The starting design is a 69-residue minibinder that lays its first helix across a mostly helical patch of the globin-2 B chain from Anadara inaequivalvis. Structures and binding effects alike are computed, and nothing here is measured experimentally.

Target sequence: SKVAELANAVVSNADQKDLLRMSWGVLSVDMEGTGLMLMANLFKTSPSAKGKFARLGDVSAGKDNSKLRGHSITLMYALQNFVDALDDVERLKCVVEKFAVNHINRQISADEFGEIVGPLRQTLKARMGNYFDEDTVSAWASLVAVVQASL

Starting binder: MKDRTPEEERRFQRKLDNLQLRARVVRAIYAGEEVDLEDARAKIPPGLELTEDELREALAEFKATVAAM

Folding the sequences together gives this model.
Amino acid sequence: SKVAELANAVVSNADQKDLLRMSWGVLSVDMEGTGLMLMANLFKTSPSAKGKFARLGDVSAGKDNSKLRGHSITLMYALQNFVDALDDVERLKCVVEKFAVNHINRQISADEFGEIVGPLRQTLKARMGNYFDEDTVSAWASLVAVVQASL
Amino acid sequence: MKDRTPEEERRFQRKLDNLQLRARVVRAIYAGEEVDLEDARAKIPPGLELTEDELREALAEFKATVAAM
């Protein structure tokens, strides 16, 4: 399947896995703060995504919105699960497909989910500082593509 | 398969090592540790060579990153 092909491509790419693991090391220092930053960046660039999160209340309130905090933390733990599965293609498929079911239930398309790559680039810039590069963004985009294939 | 020169491989590894250093130091500062230059030097991954000035600049930037968190 396309999901299996893309997951195997990620698991088989040693350079991308190194970039994913090392950048995750920086992103995960402040799980909640990084998650909130990623969501804020998404809402800044995607009115459609912002609209779909209106059920959480005032999403511009950031850390003062407890439902947004909960969602942001949940998203970061899902990313943690993806990174932890990078040496096990069947495990990666499992955690990605489980994550995708929640998004299918909210009618989020593959293309809409792909909109997160831009906000993720900005979050990576903020957390990686001088060590940010586009190869790292490409590595994360490859992981996002596995999720997109599941949607 | 990759077809990199030894110099290209060293550059890639240096980037990964610098990211590891950043993660180690930022995590320590975020956890409340007082990290001076000597503490930061102890966190340098094996094989990564940094001048004292490079490490000092990096440490200052890491502290600024945590302050913004």
């Amino acid at each position: 399947s396309k999901v299996a092909e893309l997951a195997n491509a990620v698991v088989s790419n040693a350079d991308q896995k190194d970039l994913l693991r090392m950048s995750w090391g920086v992103l995960s220092v402040d799980m909640e703060g990084t998650g909130l930053m990623l969501m804020a960046n998404l809402f800044k660039t995607s009115p459609s995504a912002k609209g779909k999160f209106a059920r959480l209340g005032d999403v511009s309130a950031g850390k003062d919105n407890s439902k947004l905090r909960g969602h942001s933390i949940t998203l970061m733990y899902a990313l943690q699960n993806f990174v932890d599965a990078l040496d096990d293609v069947e495990r990666l498929k499992c955690v990605v497909e489980k994550f995708a079911v929640n998004h299918i239930n909210r009618q989020i398309s593959a293309d809409e989910f792909g909109e997160i790559v831009g906000p993720l680039r900005q979050t990576l810039k903020a957390r990686m500082g001088n060590y940010f590069d586009e190869d790292t963004v490409s590595a994360w985009a490859s992981l996002v593509a596995v999720v997109q294939a599941s949607l | 398969m990759k077809d990199r020169t030894p110099e290209e491989e060293r550059r890639f590894q240096r980037k990964l090592d610098n990211l590891q250093l950043r993660a180690r130091v930022v995590r320590a500062i975020y956890a409340g540790e007082e990290v001076d230059l000597e503490d930061a030097r102890a966190k340098i991954p094996p094989g990564l060579e940094l001048t004292e000035d490079e490490l000092r600049e990096a440490l200052a930037e890491f502290k600024a990153t945590v302050a913004a968190m």

Along binder helix 1, Phe12, Leu16, Leu19, Ala23 and Val26 cover a nonpolar strip formed by target Leu19, Met22, Gly25, Val26 and Val29. Binder Arg4 and Lys15 pair with flanking target aspartates, while helix 3 helps cover target Tyr131. Each round makes substitutions in the incumbent, the best binder so far.

## Round 1

What does F12K + R22Q do? In helix 1, Phe12 rests against target Asp15 and Leu19. Binder Arg22 touches target Val26, Met128 and Tyr131 and hydrogen-bonds to the backbone of Arg127 and Met128.

Predicted binding is essentially unchanged, so the starting design stays. The glutamine preserves the arginine's contacts. The lysine gives up target Leu19 but forms salt bridges with Asp15 and Asp18, plausibly an even trade.

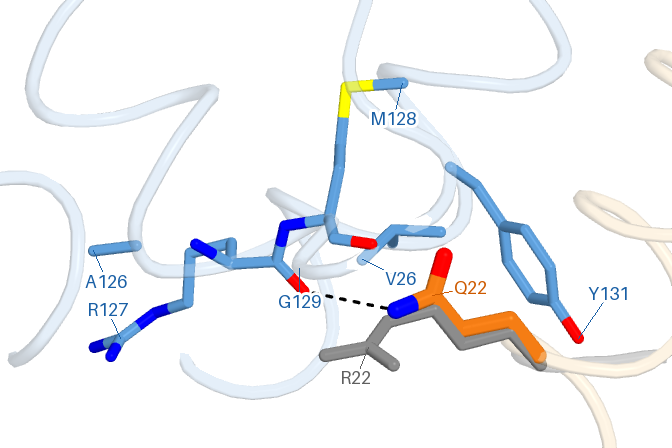
R22Q near target Met128 and Tyr131, with the old side chain gray, the new one orange and target residues blue. In every panel, a dashed line is a polar contact in that particular model; the description keeps to bonds found in a majority of the models.

## Round 2

How does R4Y + R22T + M69Y fare? Alongside Arg22 and its backbone hydrogen bonds, it replaces two binder loop residues: Arg4, paired with target Asp15, and Met69, which touches target Val29 and Arg127.

Computed binding goes down sharply. No reliable placement of the binder emerges, so contacts cannot show which substitution is responsible.

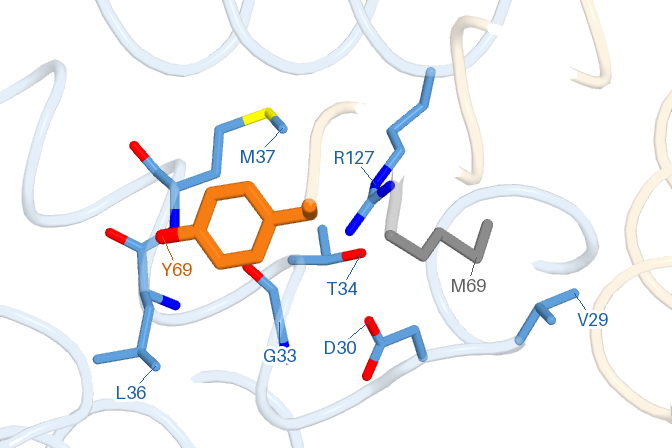
M69Y near target Val29, Asp30 and Arg127.

## Round 3

Binder Leu16 sits against target Asp18, Leu19 and Met22, and the terminal Met69 against target Val29 and Arg127. What follows from L16F + M69S?

Predicted binding is greatly reduced, and the binder's position becomes uncertain. A rigid ring may crowd the leucine's site, or serine may offer too little nonpolar surface.

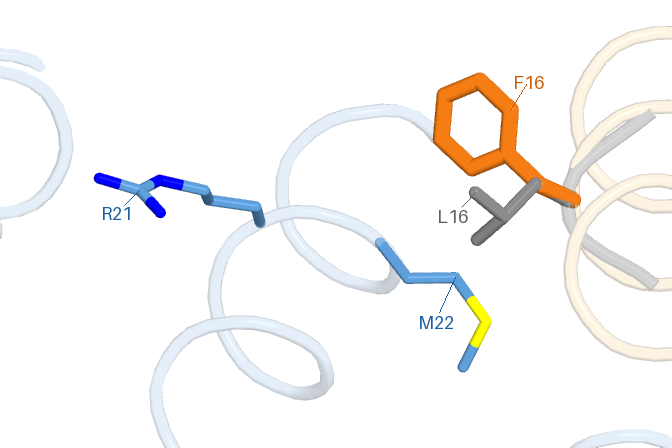
L16F near target Arg21 and Met22, with the old binder laid onto the new pose.

## Round 4

What about V26K + R27K + P46E? Binder Val26 and Arg27 both touch target Val29, and the arginine hydrogen-bonds to target Ser28 and the Gly25 backbone. Pro46, in a binder loop, makes no lasting contact.

The combination is expected to reduce affinity greatly. The binder sits differently: its Lys27 meets target Asp30, while its Lys26 and Glu46 find no consistent partner. Charge probably suits the nonpolar strip poorly, and the lost hydrogen bonds may add to the cost.

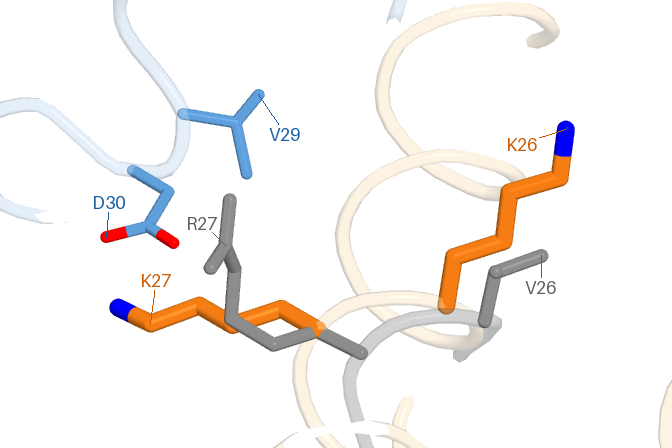
V26K + R27K near target Val29 and Asp30, with the old binder overlaid on the new pose.

## Round 5

Binder Phe12 covers target Asp15 and Leu19, while binder Ala23 lies against target Gly25 and Val26. How does the design respond to F12R + A23F?

Computed binding falls steeply, with no dependable model of the complex. Position 12 accepts a positive charge in round 1, so suspicion falls on A23F: where a helix passes close to a target glycine, there may be room for little more than alanine.

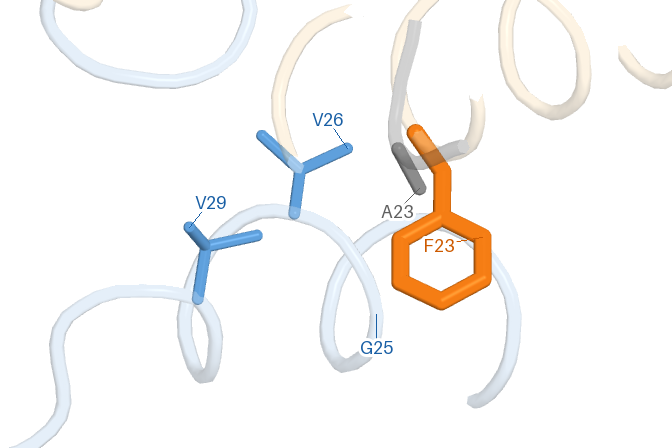
A23F near target Gly25, Val26 and Val29.

## Round 6

Does K2A matter? Lys2 lies in the binder's opening loop and has no regular partner on the target.

Predicted binding stays about level, and the substitution is not kept. The alanine makes no lasting contact either, which probably explains the result, although binder Leu16 loses touch with target Met22.

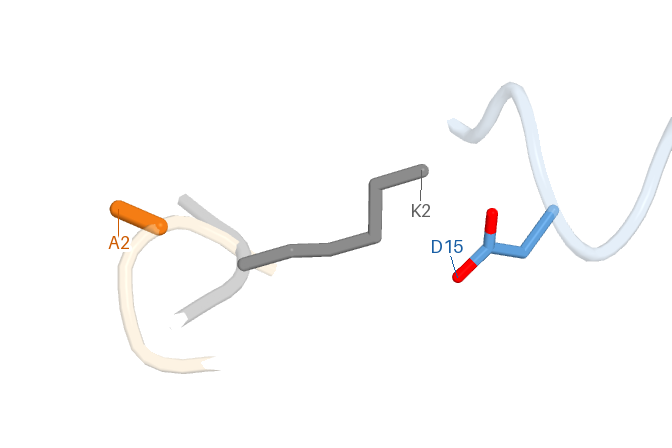
K2A shown with target Asp15.

## Round 7

What happens with K15R + R22A + Y30K, all in helix 1? Lys15 forms salt bridges with target Asp133 and Asp135, and binder Arg22 bonds to the target backbone. Binder Tyr30 covers target Val29 and Asp30, hydrogen-bonding to the latter.

Predicted binding is reduced. Binder Arg15 keeps both bridges, but the alanine reaches only target Tyr131, and the new lysine keeps the tyrosine's neighbours without its hydrogen bond. Either loss could contribute.

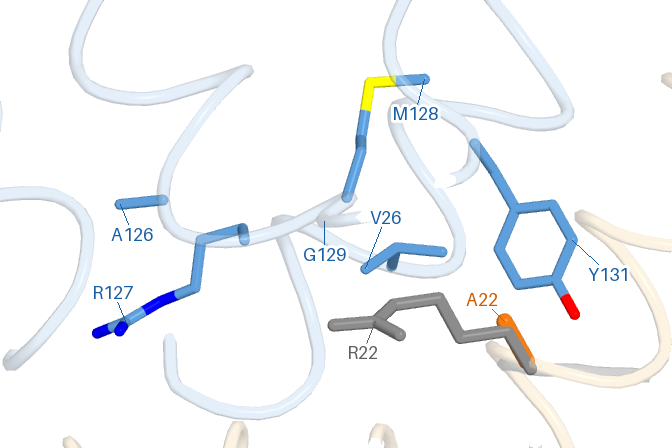
R22A near target Val26, Met128 and Tyr131.

## Round 8

Binder Leu16 touches target Asp18, Leu19 and Met22, while binder Arg22 and Phe62, the latter in helix 3, share target Tyr131. Where does L16W + R22Q + F62M lead?

Computed binding drops a long way, and the binder cannot be placed with confidence. R22Q is tolerated in round 1, making the other two likelier causes. As in round 3, an aromatic ring at position 16 may be too bulky.

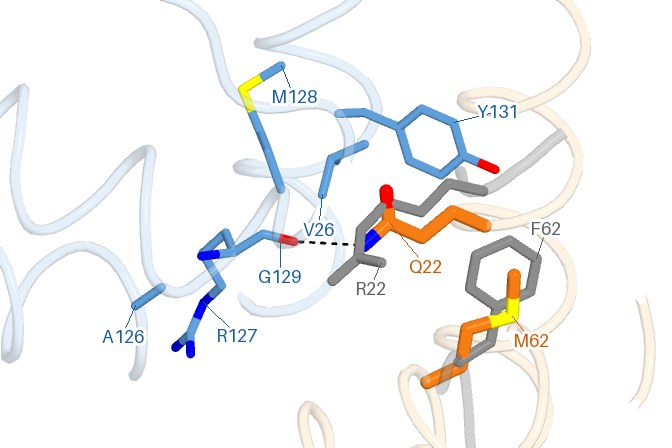
R22Q + F62M near target Met128 and Tyr131.

## Round 9

What does R22A do alone? It removes the side chain that spans target Val26, Met128 and Tyr131 and bonds to the Arg127 and Met128 backbone.

Predicted binding hardly changes, and the incumbent stays. The alanine retains only target Tyr131, while binder Met1 and Glu61 pick up contacts with target Asp15 and Asn130, respectively. The arginine's hydrogen bonds may barely repay the cost of shedding water. Round 7's decline therefore probably involves its other substitutions.

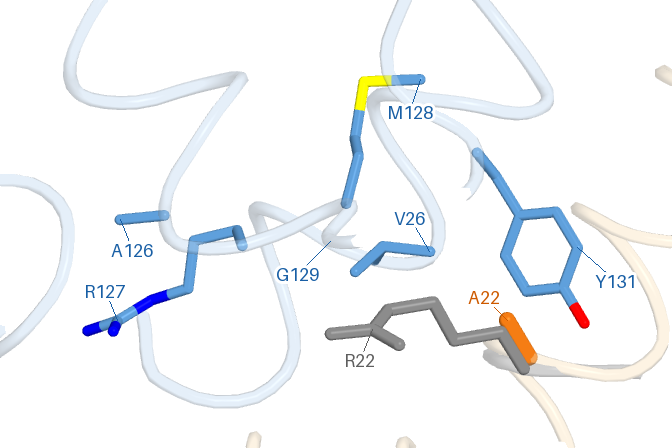
R22A near target Arg127, Met128 and Tyr131.

## Round 10

Binder Arg4 pairs with target Asp15, and Asn18 in binder helix 1 touches and hydrogen-bonds to target Tyr131. What is the effect of R4H + N18I?

Computed binding goes down slightly. Histidine replaces the salt bridge with a hydrogen bond, isoleucine offers only packing, and binder Leu19 slips away from target Tyr131. Weaker polar pairing at either site could account for the dip.

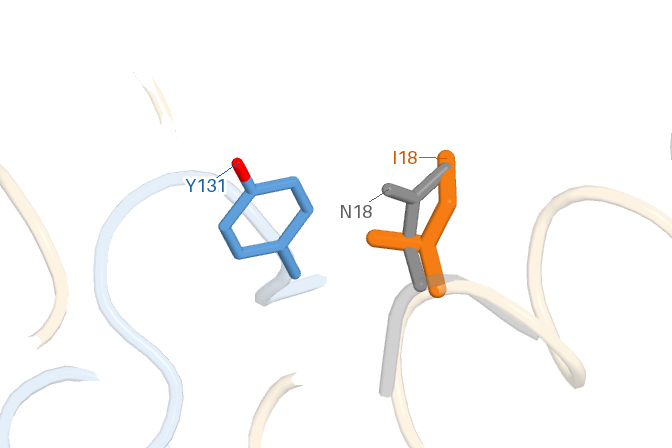
N18I beside target Tyr131.

## Round 11

Binder Val26, late in helix 1, touches only target Val29. How does V26M compare?

Predicted binding is improved, and this design becomes the incumbent. The methionine reaches target Val26 as well as Val29. Its longer, flexible, nonpolar side chain probably fills space that valine leaves open.

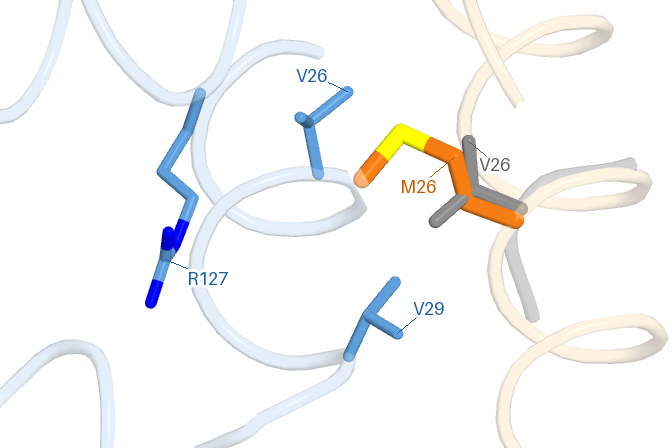
V26M near target Val26, Val29 and Arg127.

## Round 12

With V26M in place, what does L16I + Y30F do? The leucine lies against target Asp18, Leu19 and Met22, and the tyrosine covers target Val29 and hydrogen-bonds to Asp30.

Expected affinity is about the same, so neither substitution is kept. Both new residues preserve the packing, though phenylalanine cannot make the hydrogen bond. The ring at position 30 seems to matter more than its hydroxyl.

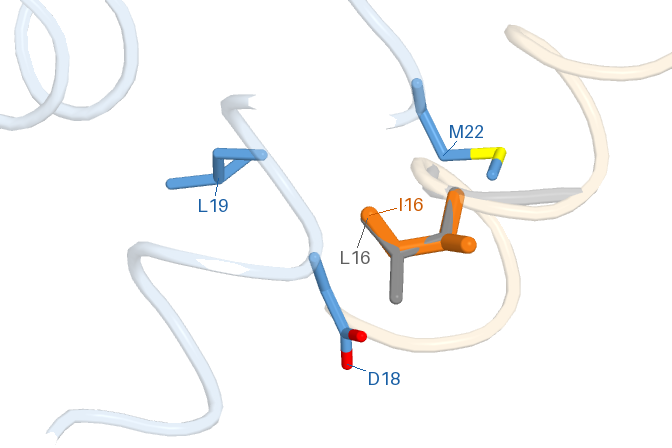
L16I near target Asp18, Leu19 and Met22.

## Round 13

Asp3, in the binder's opening loop, has no stable target contact, and Glu61 in helix 3 only grazes target Gly129. What comes of D3N + E61D?

Computed binding goes up slightly, and both substitutions join the incumbent. The asparagine remains unengaged, while the aspartate just brushes target Gly129 and Asn130. These contacts do not explain the gain.

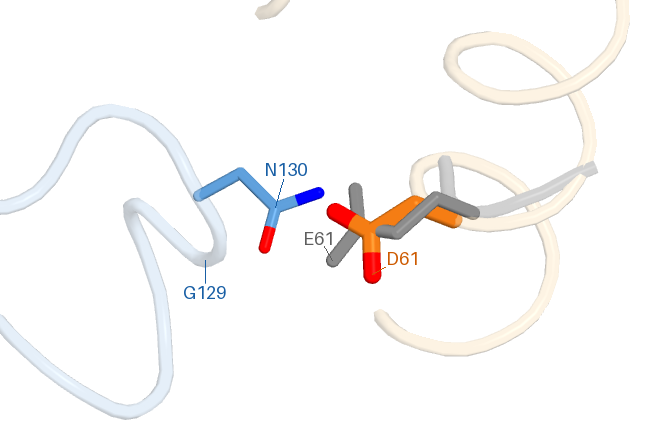
E61D near target Gly129 and Asn130.

## Round 14

How does F12W + N18L + R22K fare? Binder Phe12 covers target Asp15 and Leu19. Binder Asn18 hydrogen-bonds to target Tyr131, and binder Arg22 to the backbone of target Arg127 and Met128.

The set is expected to enhance affinity and is carried forward. Tryptophan keeps the phenylalanine's partners, leucine rests against target Tyr131, and lysine retains the backbone bonds but no longer packs against target Met128. Binder Asp61 gains a hydrogen bond to the target Asn130 backbone, while binder Leu16 loses target Leu19. More nonpolar surface at positions 12 and 18 may help, but no single substitution can take the credit.

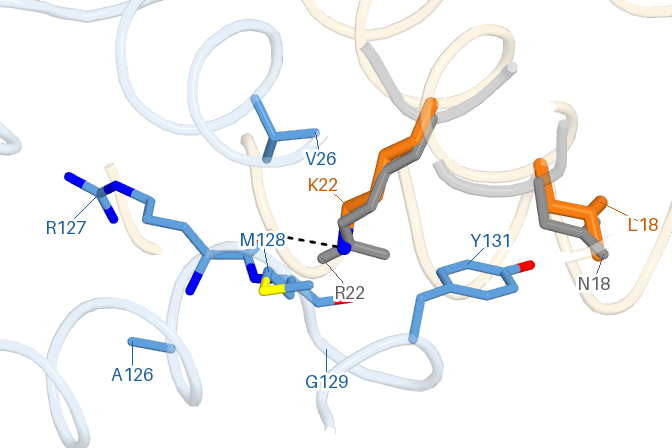
N18L + R22K near target Arg127, Met128 and Tyr131.

## Round 15

What does L16V + M26F + Y30H bring? The incumbent's leucine touches target Asp18 and Met22, its methionine target Val26 and Val29, and its tyrosine target Val29 and Asp30.

Predicted binding is greatly reduced, so the incumbent stands. Valine reaches only target Met22, and histidine lacks the hydrogen bond to target Asp30. Phenylalanine adds target Arg127, but binder Ala23 and Arg27 both lose target Gly25. The ring may prop the helix away from the surface, although the three effects cannot be separated.

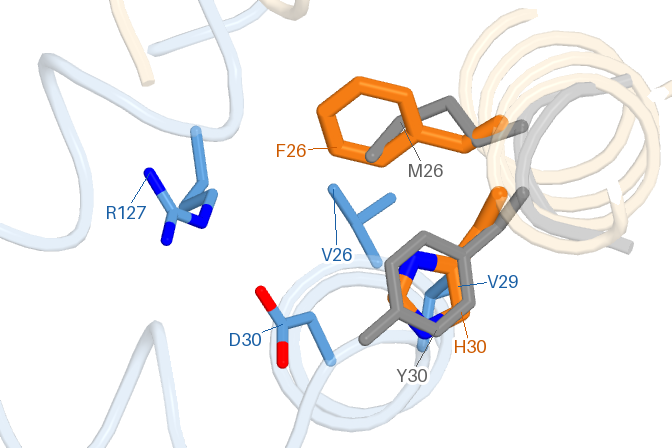
M26F + Y30H near target Val26, Val29, Asp30 and Arg127.

## What the predictions favor

The best design comes from round 14 and carries D3N + F12W + N18L + R22K + V26M + E61D. Its predicted binding is greatly improved over the start, and its interface is modelled with confidence.

Final binder: MKNRTPEEERRWQRKLDLLQLKARVMRAIYAGEEVDLEDARAKIPPGLELTEDELREALADFKATVAAM

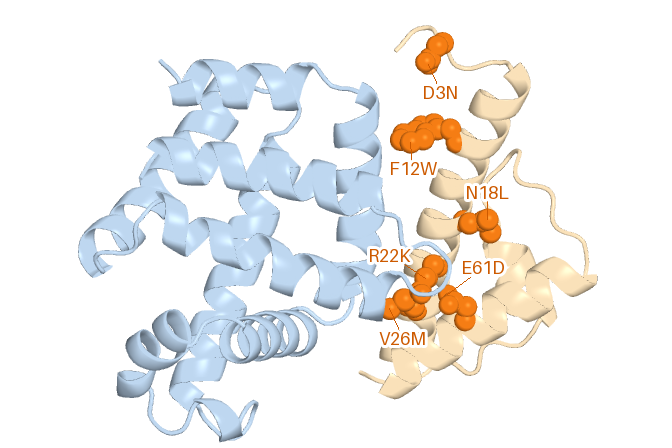
The final complex, with the target pale blue, the binder pale orange and side chains that differ from the start as orange spheres.

The predictions favor a helix lying close along the target's nonpolar strip. The clearest preference is flexible methionine at binder position 26, covering target Val26 and Val29. Leucine or isoleucine suits position 16, and tyrosine or phenylalanine suits position 30. Binder Trp12, Leu18 and Lys22 are favored as a group, although position 22 is permissive. The best design also keeps small Ala23, the hydrogen bonds of its Arg27, and positive charges at positions 4 and 15 facing target Asp15 and Asp133. Binder Leu19, never varied, and Phe62 help enclose target Tyr131.

The predictions argue against aromatic bulk at binder positions 16 and 23, and against lysine or a rigid ring at 26. Each warning comes from combined substitutions, but together they suggest avoiding anything that lifts the helix or puts charge on the strip's central valines.